Target, an RNA polymerase sigma factor 70 region 4 type 2 domain-containing protein from Pedobacter: MIGEEDLKKLMQSQNEGFQSALYEQYRCQVYGRFISFCKDKSMAVELMRRVFEKAEQEIKITGAIKGKISIWLLRISRNISREYLLDYSIKKSIAERCPVQLVLCEGFNPKEAAGLLGISLVEVMDKLRNRLRE

Starting minibinder, 73 residues: MSRKEKIKEIILRILDKYERGEVTEEFYEELVEDASGEVRDIIQDVVDYKRETGDEDFDALFEIANKLFKLIQ

Computed backbone of the complex, before any changes:
């Protein structure tokens, strides 16, 4: 495992070794998010592949990243999660989720959760507050 | 106040500010100032990321809430 600043230097130079280092150091974080999210190992692997593909594309365009790599990858992962829910039919899985699961466990904001669940923002906020006050 | 209860209070503050549309740089500074240890480090890392990238689509509040909630599950 190499230090974050050294990994950023590899990314900035676009050394082909950066892809392997990035994947090996962060794959568990990204996979863990998607296996919780999908409950389907094959789909979790595919979504993880898209995260690292998108990460490489961003580096190619910008030549570097700012901020902590782990948070950068979580941002990409969240965007891919959102696209997945919008593009794939998972209505039963969404219907079995609650505001707490979507917001606090899976990282969606309350407006997104309200839209996905088909309920008001007020109801989402009330559910979150009730859970936090238990 | 336990760490779990302190984290819940922080997330409740995030919800209140979000609902009122009153999320400011001052609020982020308050969150960091009022926190300590690993909690503060998490908040600071997310705030630093937001400031360094300028990414308006980044939901810093709910990244903080998500990361902190994972500490108490």
């Amino acid at each position: 495992m190499i230090g974050e600043e050294d990994l950023k230097k590899l990314m900035q130079s676009q050394n082909e070794g950066f892809q392997s280092a990035l994947y090996e150091q962060y794959r568990c974080q990204v996979y863990g998010r998607f296996i919780s999210f999908c409950k389907d190992k094959s789909m979790a692997v595919e979504l993880m592949r898209r995260v690292f593909e998108k990460a490489e594309q961003e580096i190619k365009i910008t030549g570097a990243i700012k901020g902590k790599i782990s948070i950068w990858l979580l941002r990409i992962s969240r965007n891919i999660s959102r696209e997945y829910l919008l593009d794939y039919s998972i209505k039963k899985s969404i219907a079995e989720r609650c505001p707490v699961q979507l917001v606090l466990c899976e990282g969606f904001n309350p407006k997104e959760a309200a839209g996905l669940l088909g309920i008001s923002l007020v109801e989402v906020m009330d559910k979150l507050r009730n859970r936090l006050r238990e | 106040m336990s760490r779990k209860e302190k984290i819940k209070e922080i997330i409740l503050r995030i919800l209140d500010k979000y609902e009122r549309g009153e999320v400011t740089e001052e609020f982020y500074e308050e969150l960091v100032e009022d926190a300590s240890g690993e909690v503060r480090d998490i908040i600071q890392d997310v705030v630093d990321y937001k400031r360094e990238t300028g990414d308006e689509d980044f939901d810093a509040l709910f990244e903080i809430a998500n990361k902190l909630f994972k500490l108490i599950q």

The site combined hydrophobic patches with many basic side chains. Binder helix 1 lay against target Met125, Leu128, Arg129 and Leu132, helix 3 met Lys68, Ile71 and Trp72, and helix 4 covered the stretch from Val103 to Pro110. All structures, gains, losses and neutral effects described here were computed, not measured. Each mutant was compared with the best design so far, called the parent sequence.

## Mutant 1

Y49F, E52I and K67T together left predicted binding about the same and were not kept. Binder Phe49 retained the contacts with target Gly67, Ile71 and Trp72, suggesting that the hydroxyl was dispensable here. Binder Ile52 traded a hydrogen bond to the target's Gly67 backbone for packing against Lys66.

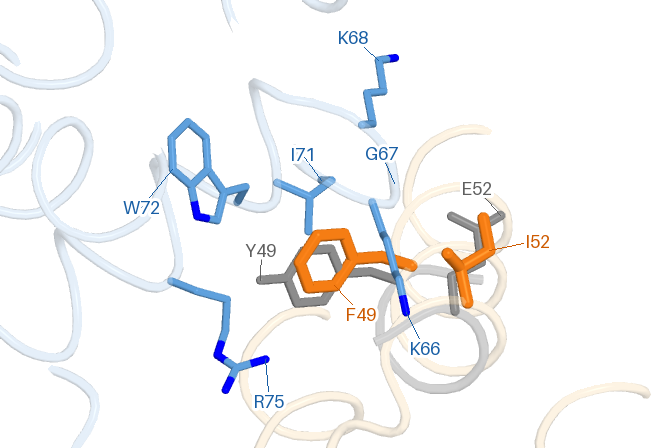
Y49F and E52I near target Lys66, Gly67, Ile71 and Trp72, with old side chains gray, new ones orange and target residues blue. These views use one predicted model apiece and draw its polar contacts as dashes; the text goes by what most predictions agree on, which may be fewer bonds.

## Mutant 2

With L15K, Y49F and F69M, the design was predicted to bind far worse. No reliable bound arrangement emerged. Binder Leu15 had rested against target Met125 and Leu128, so a charge in that hydrophobic patch was a plausible cause, as was losing the binder's Phe69 ring.

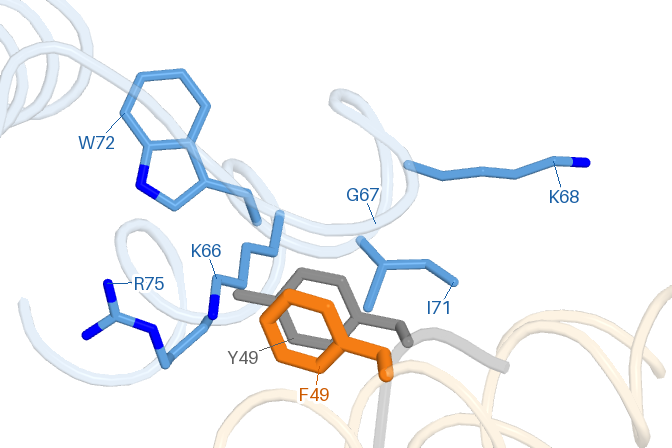
Y49F beside target Gly67, Ile71 and Trp72.

## Mutant 3

K67L was predicted to boost binding and entered the parent sequence. The lysine on helix 4 had only grazed target Leu74, whereas leucine settled against it. This hydrophobic match apparently outweighed the loss of a salt bridge between binder Asp16 and target Arg129.

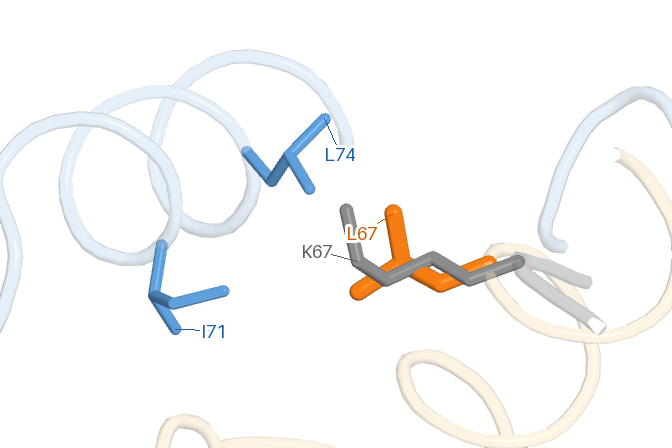
K67L with target Ile71 and Leu74.

## Mutant 4

After F58I, E63M and N66M, the modelled interface improved, and all three were carried forward. Binder Met63 exchanged a salt bridge to target Arg78 for packing against Leu74 and Arg75. Binder Met66 gave up backbone hydrogen bonds to lie across target Leu74 and Leu104 through Gly107, while position 58 shifted from target Ile71 and Arg75 to Asn109. Nonpolar coverage around Leu74 probably helped, though no replacement was tested alone.

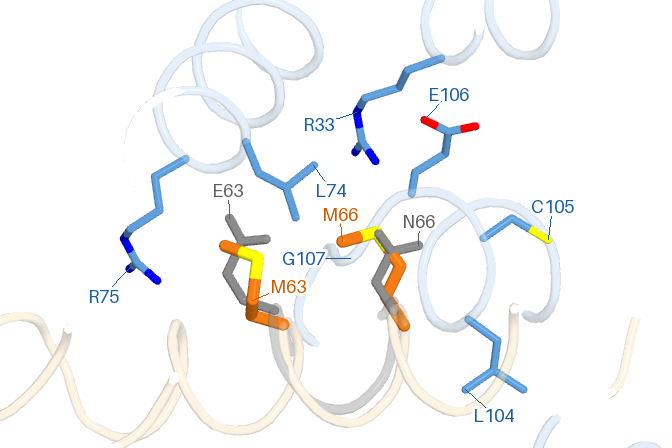
N66M and E63M among target Leu74, Arg75, Leu104 and Cys105.

## Mutant 5

D45Y, F62V and M63Y had a strongly negative predicted effect. Binder Tyr45 could not keep the salt bridge to target Lys68. On helix 4, the small Val62 no longer reached target Val103 or Pro110, and Tyr63 touched target Ile71 instead of Arg75. Lost charge pairing and poorer packing may both have contributed.

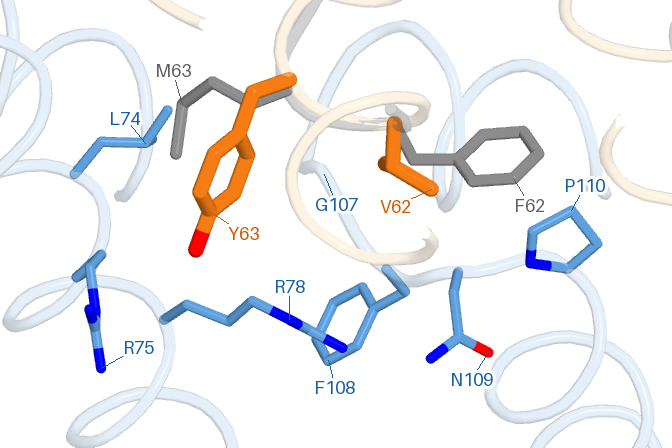
F62V and M63Y near target Leu74, Arg75, Asn109 and Pro110.

## Mutant 6

K8H, L12Y and F69R were predicted to diminish binding. On helix 1, His8 and Tyr12 still touched target Leu132. Binder Arg69, however, lost the ring's contacts with target Cys105 and Leu132 and brought a positive charge close to Arg131, probably a repulsive pairing.

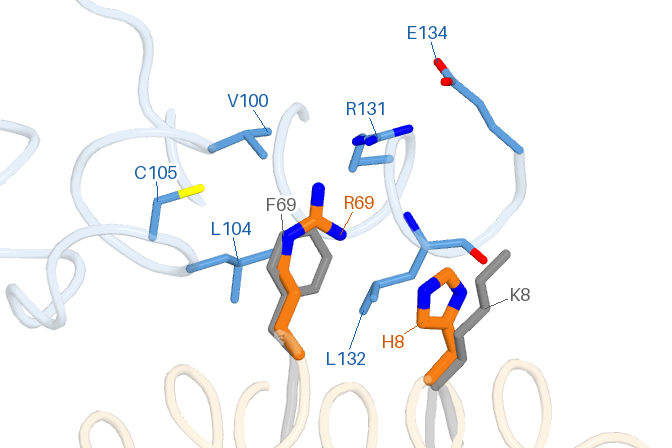
F69R and K8H near target Leu104, Arg131, Leu132 and Glu134.

## Mutant 7

The mutant carrying K6E, D55M and E56D was predicted to bind better and became the parent sequence. In a binder loop, Met55 lay against target Arg75, which the aspartate had hardly reached. Arginine's hydrocarbon stem can suit such a nonpolar partner. Binder positions 6 and 56 made no lasting contact, although K6E's added negative charge may also have suited the basic site.

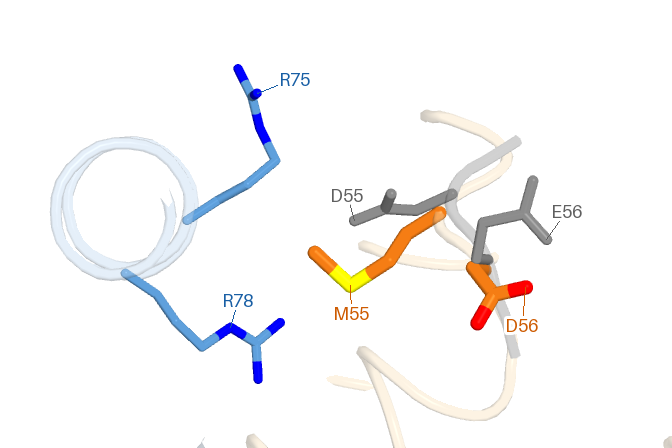
D55M and E56D with target Arg75 and Arg78.

## Mutant 8

With D16W, Y18I and E19I, the modelled interface deteriorated sharply. Helix 1 lost its salt bridges to target Arg129, and binder Ile18 lacked the tyrosine's hydrogen bond to the target's Lys111 backbone and its packing against Met125. New hydrophobic contacts from binder Trp16 and Ile19 evidently did not compensate.

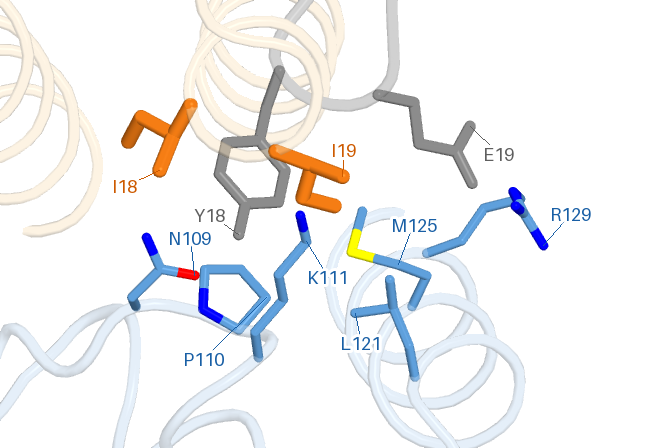
Y18I and E19I near target Pro110, Lys111, Met125 and Arg129.

## Mutant 9

For Y49S alone, the predicted effect was negative. Binder Tyr49 had covered target Gly67, Ile71 and Trp72, and by now also touched and hydrogen-bonded to Arg75. Serine merely brushed Ile71, suggesting that this surface needed a larger side chain.

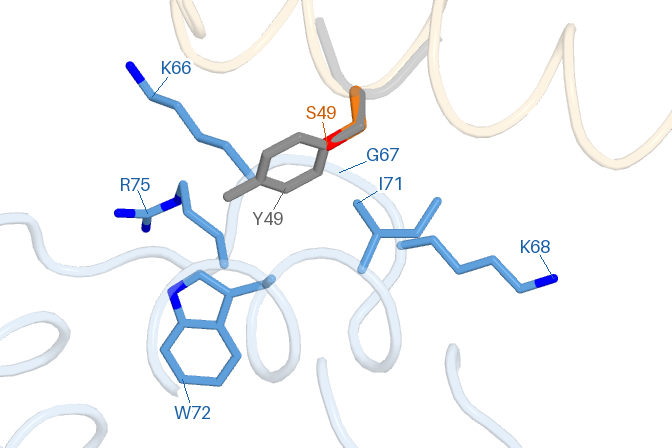
Y49S beside target Ile71, Trp72 and Arg75.

## Mutant 10

L15Y, Y49E and F69I gave a design predicted to bind worse. Binder Tyr15 reached more of the target, and Glu49 formed a salt bridge with target Arg75. Binder Ile69, though, kept only target Leu104 from the broad patch that phenylalanine had covered. That loss may have outweighed the gains, though the other replacements could have carried costs too.

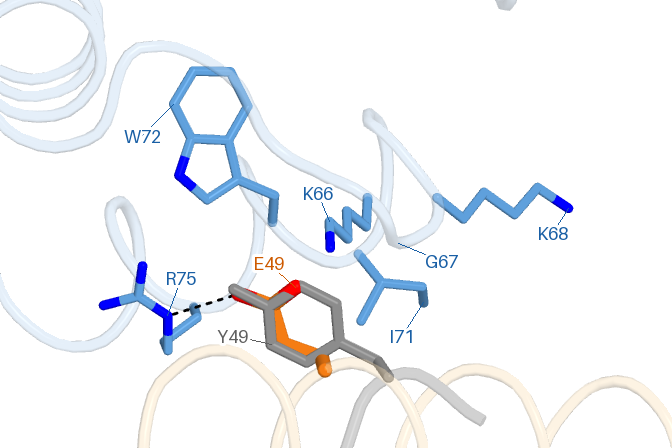
Y49E with target Ile71, Trp72 and Arg75.

## Mutant 11

K8M, Y18F and E52Y were predicted to be roughly neutral, so the parent sequence stayed. Each removed a hydrogen bond to the target backbone but kept or added packing, with binder Phe18 still against target Pro110 and Met125. The ring at position 18 therefore seemed more important than its hydroxyl.

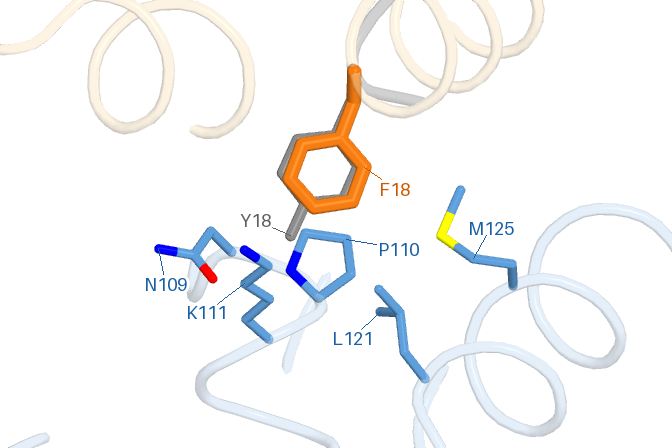
Y18F near target Pro110, Lys111, Leu121 and Met125.

## Mutant 12

L15Q, Y49I and M66F made little difference to predicted binding and were not adopted. Binder Gln15 stayed against target Met125 and Leu128 and added a backbone hydrogen bond. Binder Ile49 still covered target Ile71 and Trp72, and binder Phe66 held most of the methionine's contacts. Largely preserved packing may explain the tolerance.

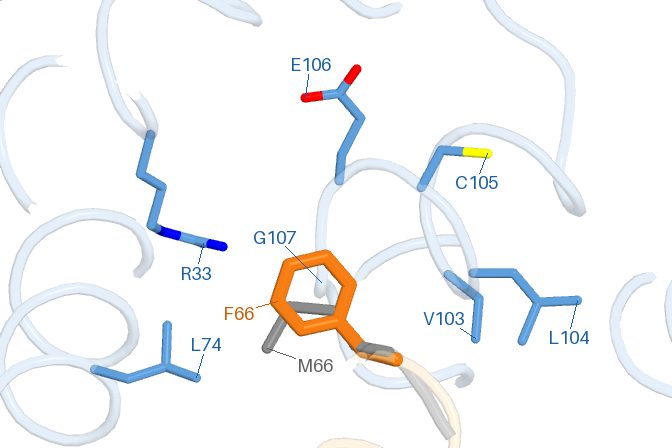
M66F among target Leu74, Leu104, Cys105 and Gly107.

## Mutant 13

E19T, Y49W and F62W were predicted to diminish binding greatly. Binder Thr19 replaced the salt bridge to target Arg129 with a hydrogen bond. Both tryptophans kept their predecessors' packing partners, but binder Met63 and Met66 lost target Arg78 and Cys105, respectively. The bulkier rings may have disturbed the fit, though the contacts did not clearly explain so large a decline.

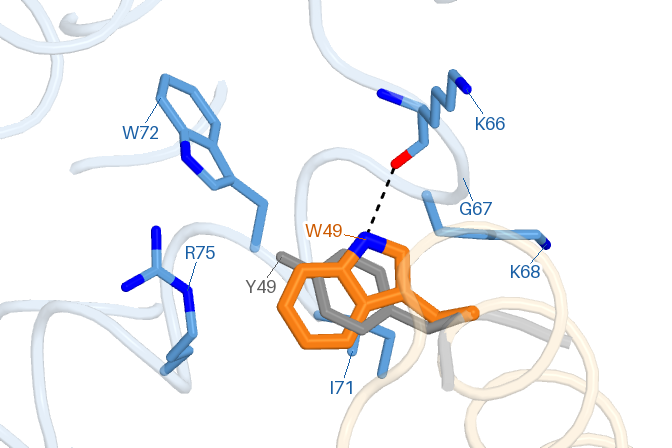
Y49W beside target Lys66, Ile71, Trp72 and Arg75.

## Mutant 14

The single replacement M63R made the modelled interface deteriorate severely. Methionine had spanned target Ile71, Leu74, Arg75 and Arg78, whereas arginine kept only Leu74. Binder Tyr49 also lost its hold on target Arg75. Repulsion from the target's arginines probably compounded the loss of packing.

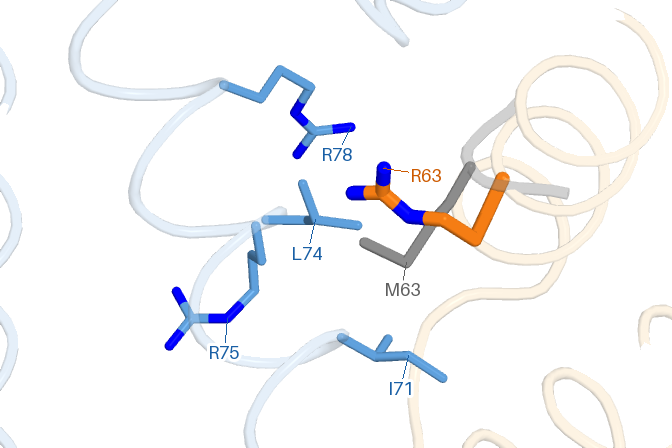
M63R among target Ile71, Leu74, Arg75 and Arg78.

## Mutant 15

D16H, Y49F and F62I had a negative predicted effect. Binder His16 lost the salt bridge to target Arg129, and binder Ile62 no longer reached target Val103 or Asn109. These seemed likelier causes than Y49F, which had been tolerated in mutant 1, although it now cost a hydrogen bond to target Arg75.

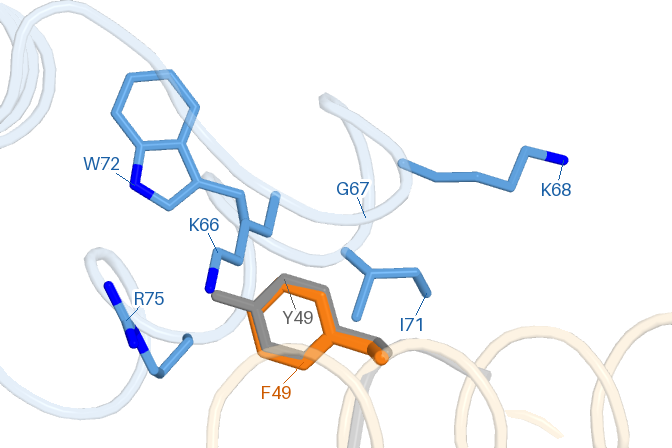
Y49F with target Ile71, Trp72 and Arg75.

## Mutant 16

Carrying D16P, D45P and L67V, the design was predicted to bind worse. The prolines removed salt bridges to target Arg129 and Lys68 and may have strained binder helices 1 and 3. The shorter binder Val67 made only glancing contact with target Leu74.

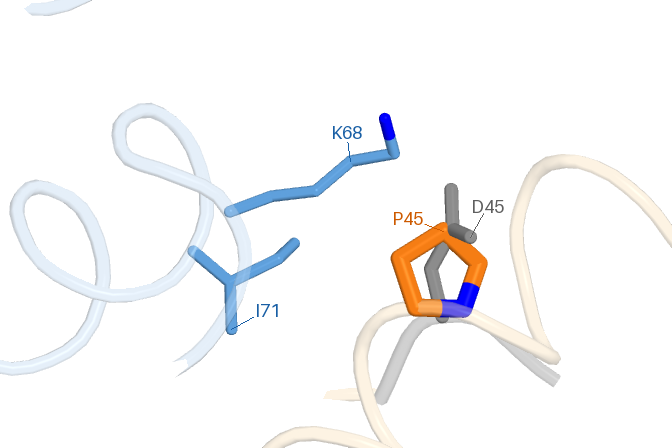
D45P near target Lys68 and Ile71.

## The resulting design

Mutant 7 was the best overall and was predicted to bind far better than the start. It carried K6E, D55M, E56D, F58I, E63M, N66M and K67L, and its interface was modelled with confidence.

Final sequence: MSRKEEIKEIILRILDKYERGEVTEEFYEELVEDASGEVRDIIQDVVDYKRETGMDDIDALFMIAMLLFKLIQ

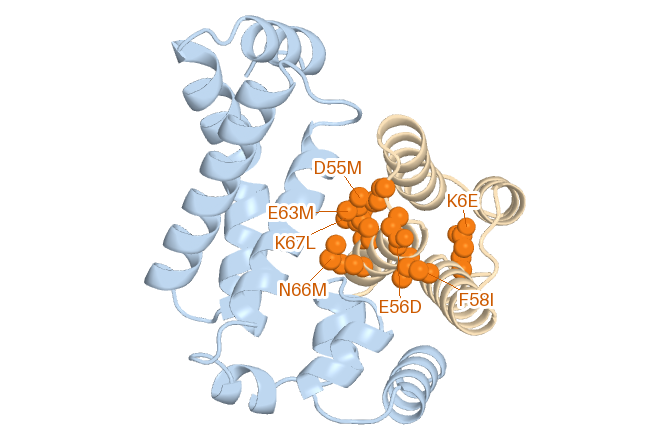
The final complex, with the target pale blue, the binder pale orange and side chains that differ from the start as orange spheres.

## What the predictions favored

The predictions favored nonpolar side chains around target Leu74 and Arg75. Single replacements supported binder Leu67 and Met63, while Met55, Ile58 and Met66 arrived only in groups. Phenylalanine appeared best at binder positions 62, against target Val103 and Pro110, and 69, against target Leu104 and Leu132, though neither was varied alone. Binder position 49 seemed to need a sizeable hydrophobic group over target Ile71 and Trp72, with tyrosine, phenylalanine and isoleucine all accommodated.

The better-ranked binders also kept an uncharged residue at 15 and an aromatic ring at 18 beside target Met125, acids at 16 and 19 facing target Arg129, and an acid at 45 facing target Lys68. The predictions argued against arginine at binder position 63 and serine at 49 and, less directly, against positive charge at 15 or 69, tryptophans at both 49 and 62, and prolines within the helices.